User: The target is an HPr-rel-A system PqqD family peptide chaperone from Saprospirales, possibly just one domain of it, and the binder is a nanobody.

Target sequence: MPDDPKLPSQKAPAMKLNPNIALSESGFLFHASTGDSYTVNPTGLHILQLIRQERSIQEIEETLTETYDLGELQAKEDVHDYLQYLRQLKIVIDE

Starting nanobody: EVQLVESGGGLVQAGGSLRLSCVASGITGRIINQAWYRQPPGNERDWVATIVPFFMTYADSVKGRFTVSRDNAKNTLYLQMNSLEPEDTATYYCWDKQRDIWGQGTLVTVSS

The two are predicted to dock like this:
Amino acid sequence: MPDDPKLPSQKAPAMKLNPNIALSESGFLFHASTGDSYTVNPTGLHILQLIRQERSIQEIEETLTETYDLGELQAKEDVHDYLQYLRQLKIVIDE
Amino acid sequence: EVQLVESGGGLVQAGGSLRLSCVASGITGRIINQAWYRQPPGNERDWVATIVPFFMTYADSVKGRFTVSRDNAKNTLYLQMNSLEPEDTATYYCWDKQRDIWGQGTLVTVSS
């Protein structure tokens, strides 16, 4: 059995938009703490809005396959990669 | 076996627009992290833009004028360049970061 170093009761910890992120309806993001700015496309903006609405990763993946005609595997992989970058940049945080 | 081929370069007047394409062939996996770089004549290669799923970043010198996008069905990366300036004159390269593979470049010349 693989030894996972961490646990837990909450396998998918709640993630949220970092409060220091200003997000516009055009997909422009400003990180007030670092002064950096970023752009997401309309799909990326939709995902951030779903995160702000506290939707699960599964719900986000389903939304992509239904709304944007993405294959189920592609949606799953793309969402995981996107979230990885968002976490690295502190746009999305765990709490 | 993986190849990247840029196209769409050419001569354009200042203030004009061009759309560059980078077609990937021979892919045996996901394309995740790609970028555009440019090399002005006599200078080093400079970063222009990066795209990962749903997320794009740009060099300050091109923000608001350039847009990177990707069509996964065609394995094609695009760079829409608007409001071109003579300083945008360069050979433009696409780069697949995962595989560390570059295209051969497409020349963009912006005349005043």

How does this design sit on the target?

Reply: All structures and affinity changes here are predictions, with no measurements behind them. Numbering is sequential along each chain, not by an antibody scheme.

In the binder's CDR2, Phe54 and Met56 make backbone hydrogen bonds with the target's Asn41 and Thr39. Phe54 also lies against the target's helices, while Phe55 nestles among its Tyr38, Tyr82, Leu86, Leu89 and Ile91. From CDR1, Arg30 forms salt bridges with the target's Glu77, Asp78 and Asp81, and Asn33 hydrogen-bonds to its Tyr85. Framework Lys63 hydrogen-bonds to target Ser37. This design is the first parent against which mutants are compared.

User: What does replacing Ile32 with His in CDR1 do?

Reply: Predicted affinity stays about level, so the parent is kept. His touches the target's Asp81, as Ile does, and adds a hydrogen bond to it. The binder's Lys63 loses its bond to target Ser37, which may offset that.

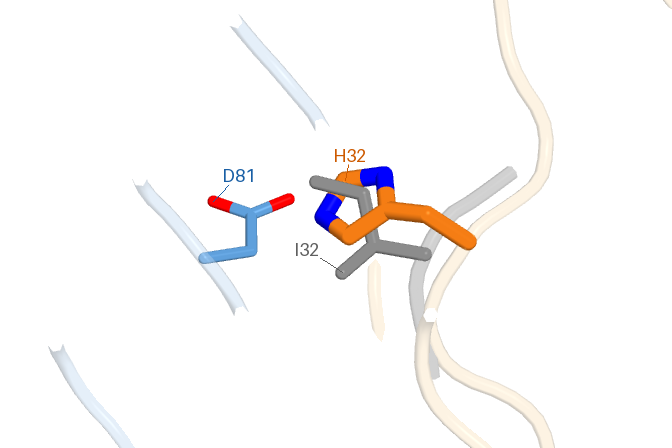
Ile32 to His beside target Asp81, with the old side chain gray, the new one orange and target residues blue. Dashes in these pictures mark polar contacts in a single prediction; the text goes by what most predictions agree on, which may be fewer bonds.

User: And Arg30 to Tyr?

Reply: Predicted affinity decreases. The mutant has no reliable placement on the target, so its contacts are unknown. Neutral Tyr cannot reproduce Arg's salt bridges to the target's acidic patch, which is the likely cost.

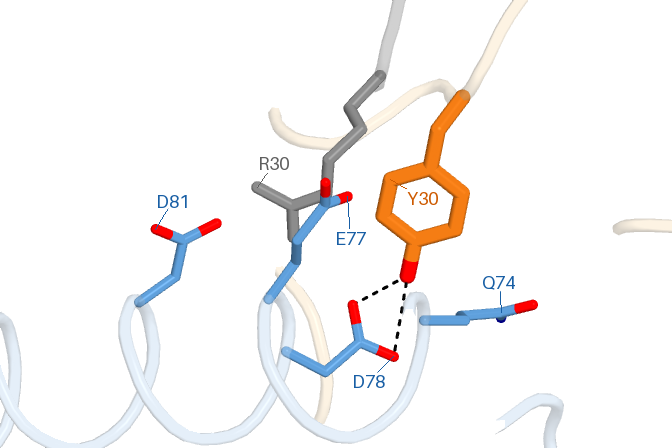
Arg30 to Tyr with target Glu77, Asp78 and Asp81.

User: What about Tyr58 to Thr in CDR2?

Reply: This lowers predicted affinity and leaves the binding mode uncertain. Tyr58 only grazes the target's Thr39, so its contacts do not explain the loss.

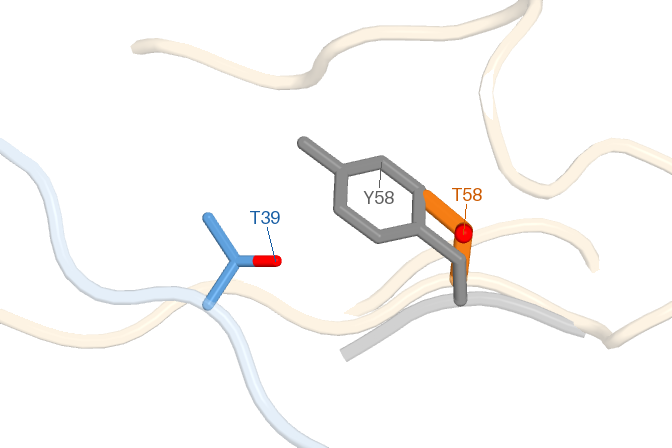
Tyr58 to Thr near target Thr39, with the mutant overlaid on the parent's pose.

User: Suppose Val52 to Leu and Phe55 to Gly come together.

Reply: Predicted affinity decreases, with no dependable pose. In the parent, Val52 rests on the target's Tyr85 and Phe55 fills a hydrophobic pocket. Gly would leave that pocket empty and Leu might crowd its surroundings, but the effects cannot be separated.

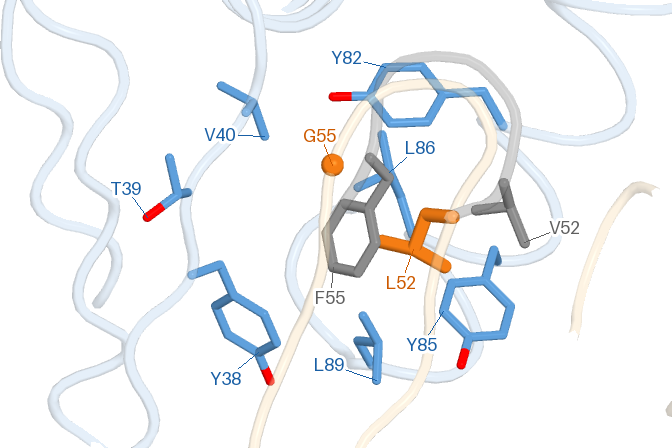
Val52 to Leu and Phe55 to Gly with target Tyr38, Tyr82, Tyr85, Leu86 and Leu89.

User: How does Arg30 to Met fare?

Reply: It brings a decrease in predicted affinity, and no pose can be trusted. Met is long and flexible like Arg but uncharged, suggesting that the target's acidic patch needs the positive charge.

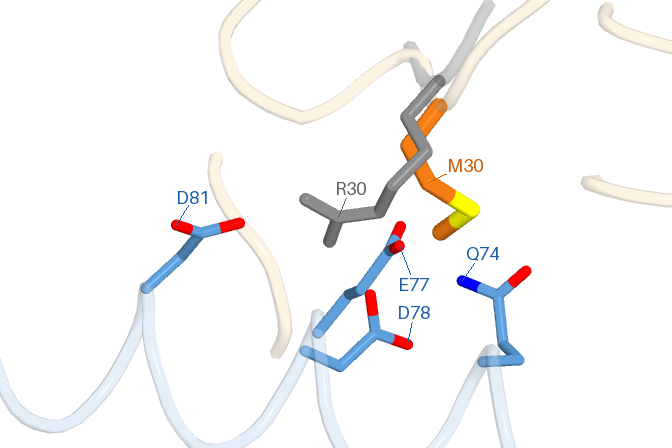
Arg30 to Met with target Glu77, Asp78 and Asp81.

User: What happens with Pro53 to Ala plus Phe55 to Arg?

Reply: The pair decreases predicted affinity, and the placement is unresolved. Ala trims a CDR2 residue that touches the target's Asp78, while Arg would bring a charge into Phe55's oily pocket. Either could be responsible.

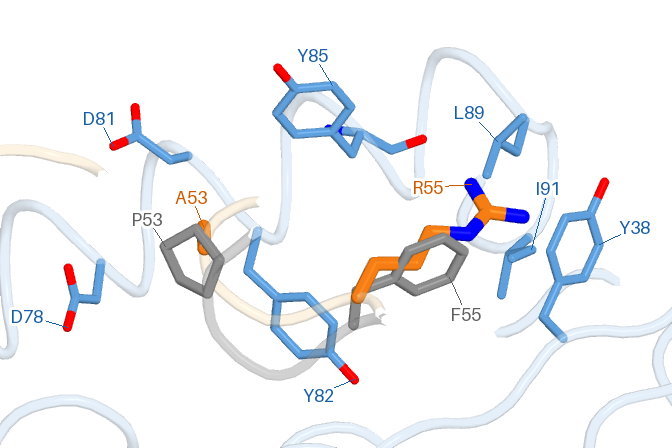
Pro53 to Ala and Phe55 to Arg, overlaid on the parent's pose, with target Tyr38, Asp78, Tyr82 and Leu89.

User: And Pro53 to Leu?

Reply: Predicted affinity increases, making this the new parent. Where Pro touches the target's Asp78, Leu reaches its Asp81 and Tyr82, and the binder's Phe55 gains contact with target Tyr85. Better packing against the helix apparently outweighs the contacts that binder Ile32, Asn33 and Lys63 lose.

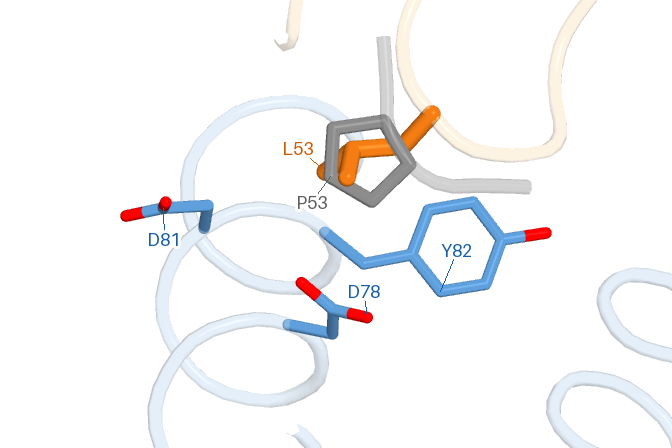
Pro53 to Leu with target Asp78, Asp81 and Tyr82.

User: What does Met56 to Glu do?

Reply: Predicted affinity goes down. The backbone bond to target Thr39 survives, but Glu loses Met's packing along Thr39, Val40 and Asn41, and binder Thr57 leaves target Tyr38. A charged side chain probably prefers water to this strand's surface.

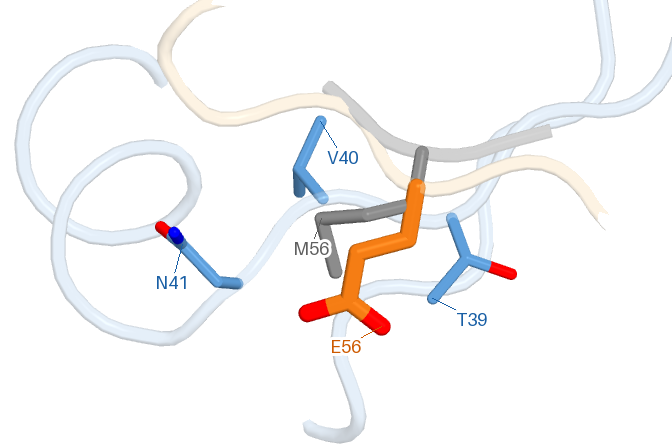
Met56 to Glu with target Thr39, Val40 and Asn41.

User: How about Leu53 to Ala?

Reply: There is a large decrease in predicted affinity. Leu sits against the target's Asp81 and Tyr82, whereas Ala merely brushes its Asn41, Asp78 and Tyr82. A methyl group seems too small to fill the space.

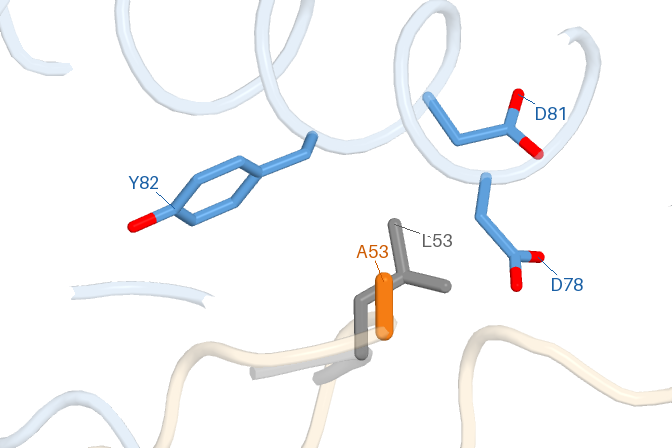
Leu53 to Ala with target Asp78, Asp81 and Tyr82.

User: And Val52 to Ser?

Reply: Predicted affinity decreases sharply. Both residues touch the target's Tyr85, so the contacts alone do not account for it. Ser may offer the ring too little nonpolar surface, or support the loop less well.

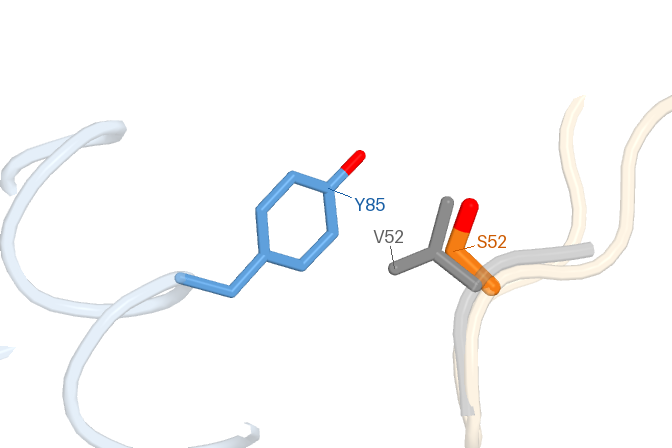
Val52 to Ser beside target Tyr85.

User: What does Arg30 to Tyr do in the Leu53 parent?

Reply: Here predicted affinity falls steeply, again without a credible pose. Leu53 apparently cannot make up for the missing salt bridges to the target's Glu77, Asp78 and Asp81.

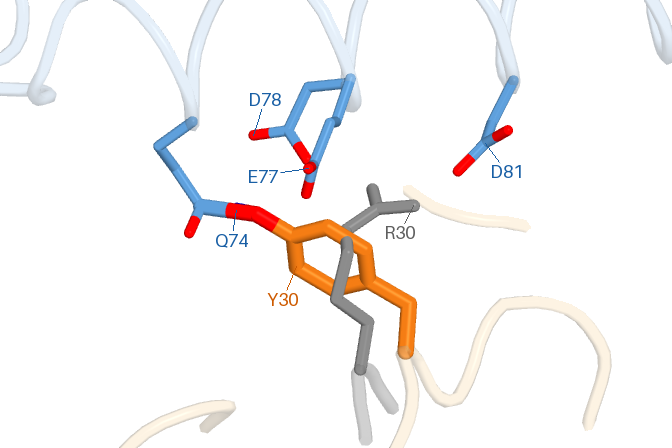
Arg30 to Tyr with target Gln74, Glu77, Asp78 and Asp81.

User: Take Leu53 to His together with Phe54 to Asn.

Reply: Predicted affinity decreases. His keeps Leu's contacts and adds the target's Tyr85, and binder Phe55 reaches target Leu29 and Leu48. Asn54 retains the backbone bond to target Asn41 and adds another hydrogen bond to it, but loses the target's Thr43 and Ile47. That lost packing may matter, though neither replacement is isolated.

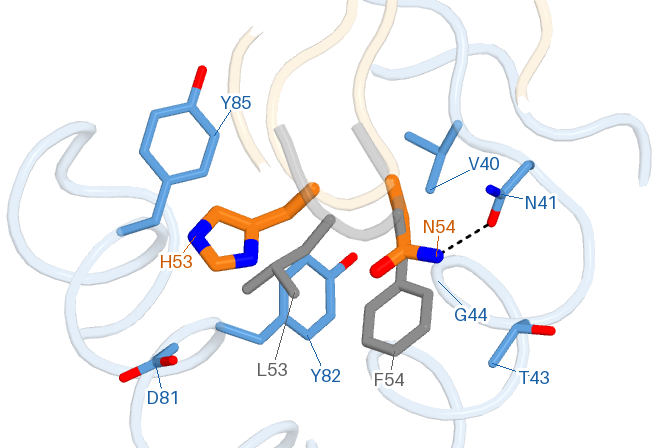
Leu53 to His and Phe54 to Asn with target Asn41, Thr43, Asp81, Tyr82 and Tyr85.

User: What about Phe54 to Val alone?

Reply: A large decrease in predicted affinity follows, and the pose is uncertain. Phe's ring spans the target's Asn41, Thr43, Gly44, Ile47 and Tyr82. Val is hydrophobic too, but probably too short to cover that surface.

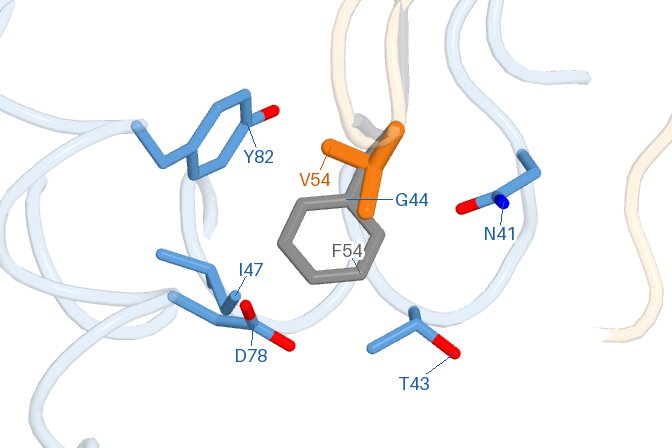
Phe54 to Val, overlaid on the parent's pose, with target Asn41, Thr43, Gly44, Ile47 and Tyr82.

User: And Phe54 to Leu with Met56 to Gln?

Reply: Predicted affinity decreases greatly, with no convincing placement. Leu removes the flat ring beside the target's helices, and Gln puts a polar group where Met lies along its strand. Each could contribute.

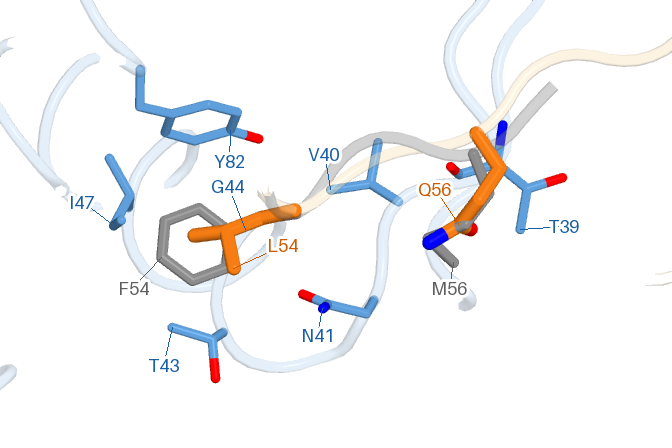
Phe54 to Leu and Met56 to Gln with target Thr39, Val40, Asn41, Ile47 and Tyr82.

User: How do Asn33 to Tyr and Phe54 to Tyr fare together?

Reply: They increase predicted affinity, and both pass into the new parent. Tyr54 preserves Phe's contacts while also touching and hydrogen-bonding to the target's Asp78. Tyr33 skims target Tyr85, where the parent's Asn has no stable contact, and binder Lys63 regains target Ser37. A retained ring with a hydroxyl facing an acid is a plausible explanation, but the credit belongs to the pair.

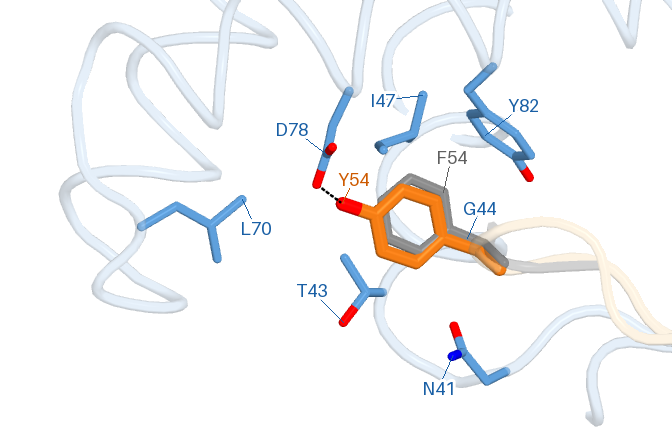
Phe54 to Tyr with target Asn41, Ile47, Asp78 and Tyr82.

User: What about Thr57 to Ser in CDR2?

Reply: Predicted affinity increases substantially, so this becomes the parent. Ser lies against the target's Tyr38 just as Thr does, and binder Phe55 loses a contact with target Val40, so the contacts do not explain the gain. Removing the methyl group might ease the fit.

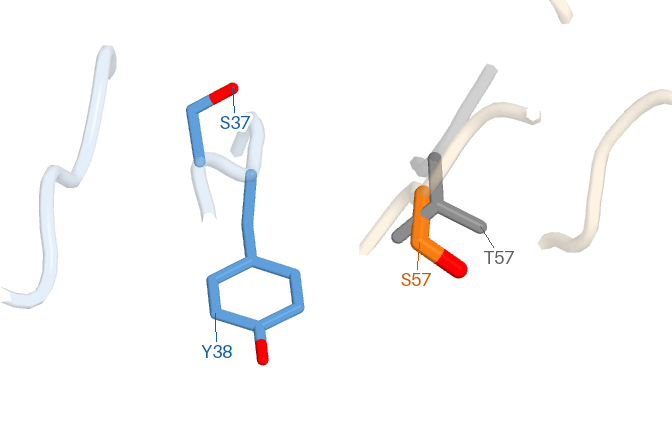
Thr57 to Ser with target Ser37 and Tyr38.

User: And Phe55 to Trp with Tyr58 to Asn?

Reply: The result is a steep decrease in predicted affinity. Trp keeps the target's Tyr38, Tyr82 and Leu89 but loses its Tyr85, Leu86 and Ile91, so it may be too bulky to seat properly. Asn58 gives up the light touch on target Thr39, and binder Lys63 loses its hydrogen bond. Trp cannot be singled out as the cause.

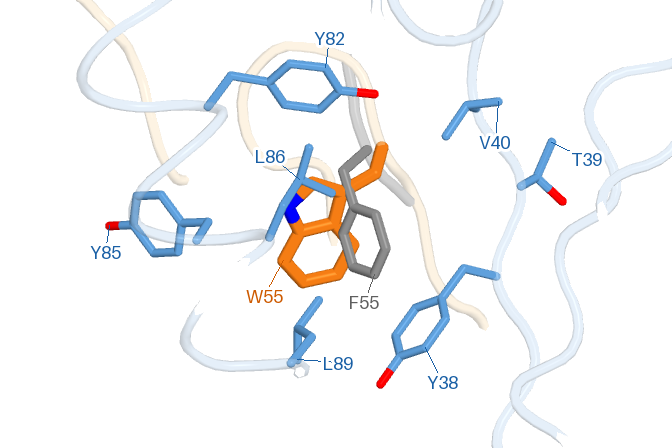
Phe55 to Trp with target Tyr38, Tyr82, Tyr85, Leu86 and Leu89.

User: What does Leu53 to Glu do?

Reply: Predicted affinity decreases by a wide margin. Glu hydrogen-bonds to the backbone of target Tyr82, but loses Leu's contact with Asp81 and places a negative charge near Asp78. Binder Tyr54 also stops packing against target Asp78. Repulsion likely outweighs the new bond and the contacts gained by binder Ile32 and Phe55.

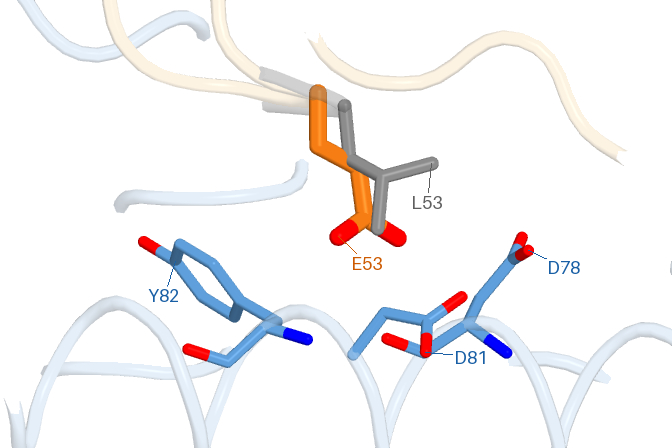
Leu53 to Glu with target Asp78, Asp81 and Tyr82.

User: And Tyr58 to Gln?

Reply: It decreases predicted affinity. Gln makes no lasting target contact, while binder Phe55 picks up target Val40. Losing Tyr's faint contact with target Thr39 explains little, so the ring may instead support the nanobody's own structure.

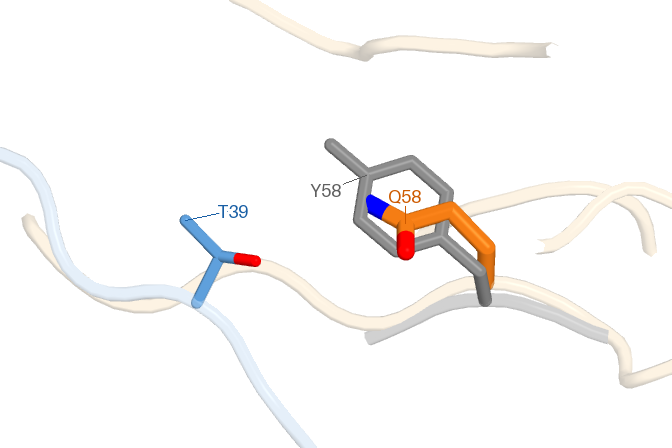
Tyr58 to Gln near target Thr39.

User: Which design is best overall, and what does this target want?

Reply: The best carries Asn33 to Tyr, Pro53 to Leu, Phe54 to Tyr and Thr57 to Ser. Its predicted affinity is far above the starting design's, and its interface is modelled with confidence.

Final nanobody: EVQLVESGGGLVQAGGSLRLSCVASGITGRIIYQAWYRQPPGNERDWVATIVLYFMSYADSVKGRFTVSRDNAKNTLYLQMNSLEPEDTATYYCWDKQRDIWGQGTLVTVSS

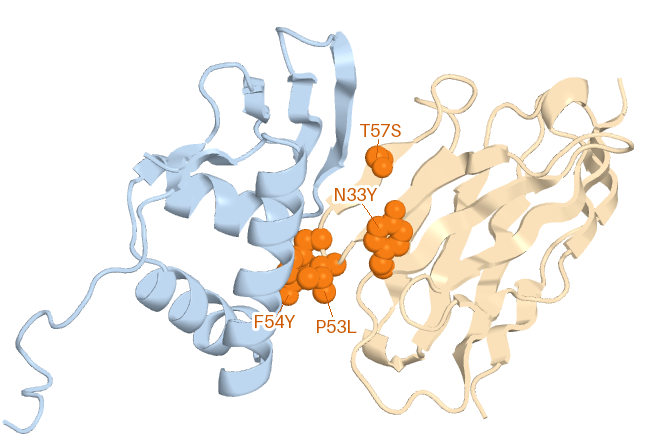
The whole final complex, with the target pale blue, the binder pale orange and side chains that differ from the start as orange spheres.

The predictions favor an interface carried by CDR2 and supported by Arg30, whose positive charge meets the target's Glu77, Asp78 and Asp81. On the binder, they favor Val52 against target Tyr85, a sizeable nonpolar residue like Leu at 53, and an aromatic ring at 54, where Tyr can hydrogen-bond to target Asp78. Phe55 suits the hydrophobic pocket, Met56 covers the strand, and Ser57 is preferred to Thr beside target Tyr38. The backbone bonds from positions 54 and 56 persist in the best design. Tyr58 is worth keeping despite little contact, while Tyr33 rests on target Tyr85 but has no separately established benefit.

The predictions disfavor uncharged replacements at 30, Ser at 52, Ala at 53, Val at 54 and Glu at 53 or 56. Gly, Arg and Trp at 55 also look risky, though each appears only alongside another replacement. An added hydrogen bond is unlikely to pay if it costs packing or brings an acid next to the target's acidic helix.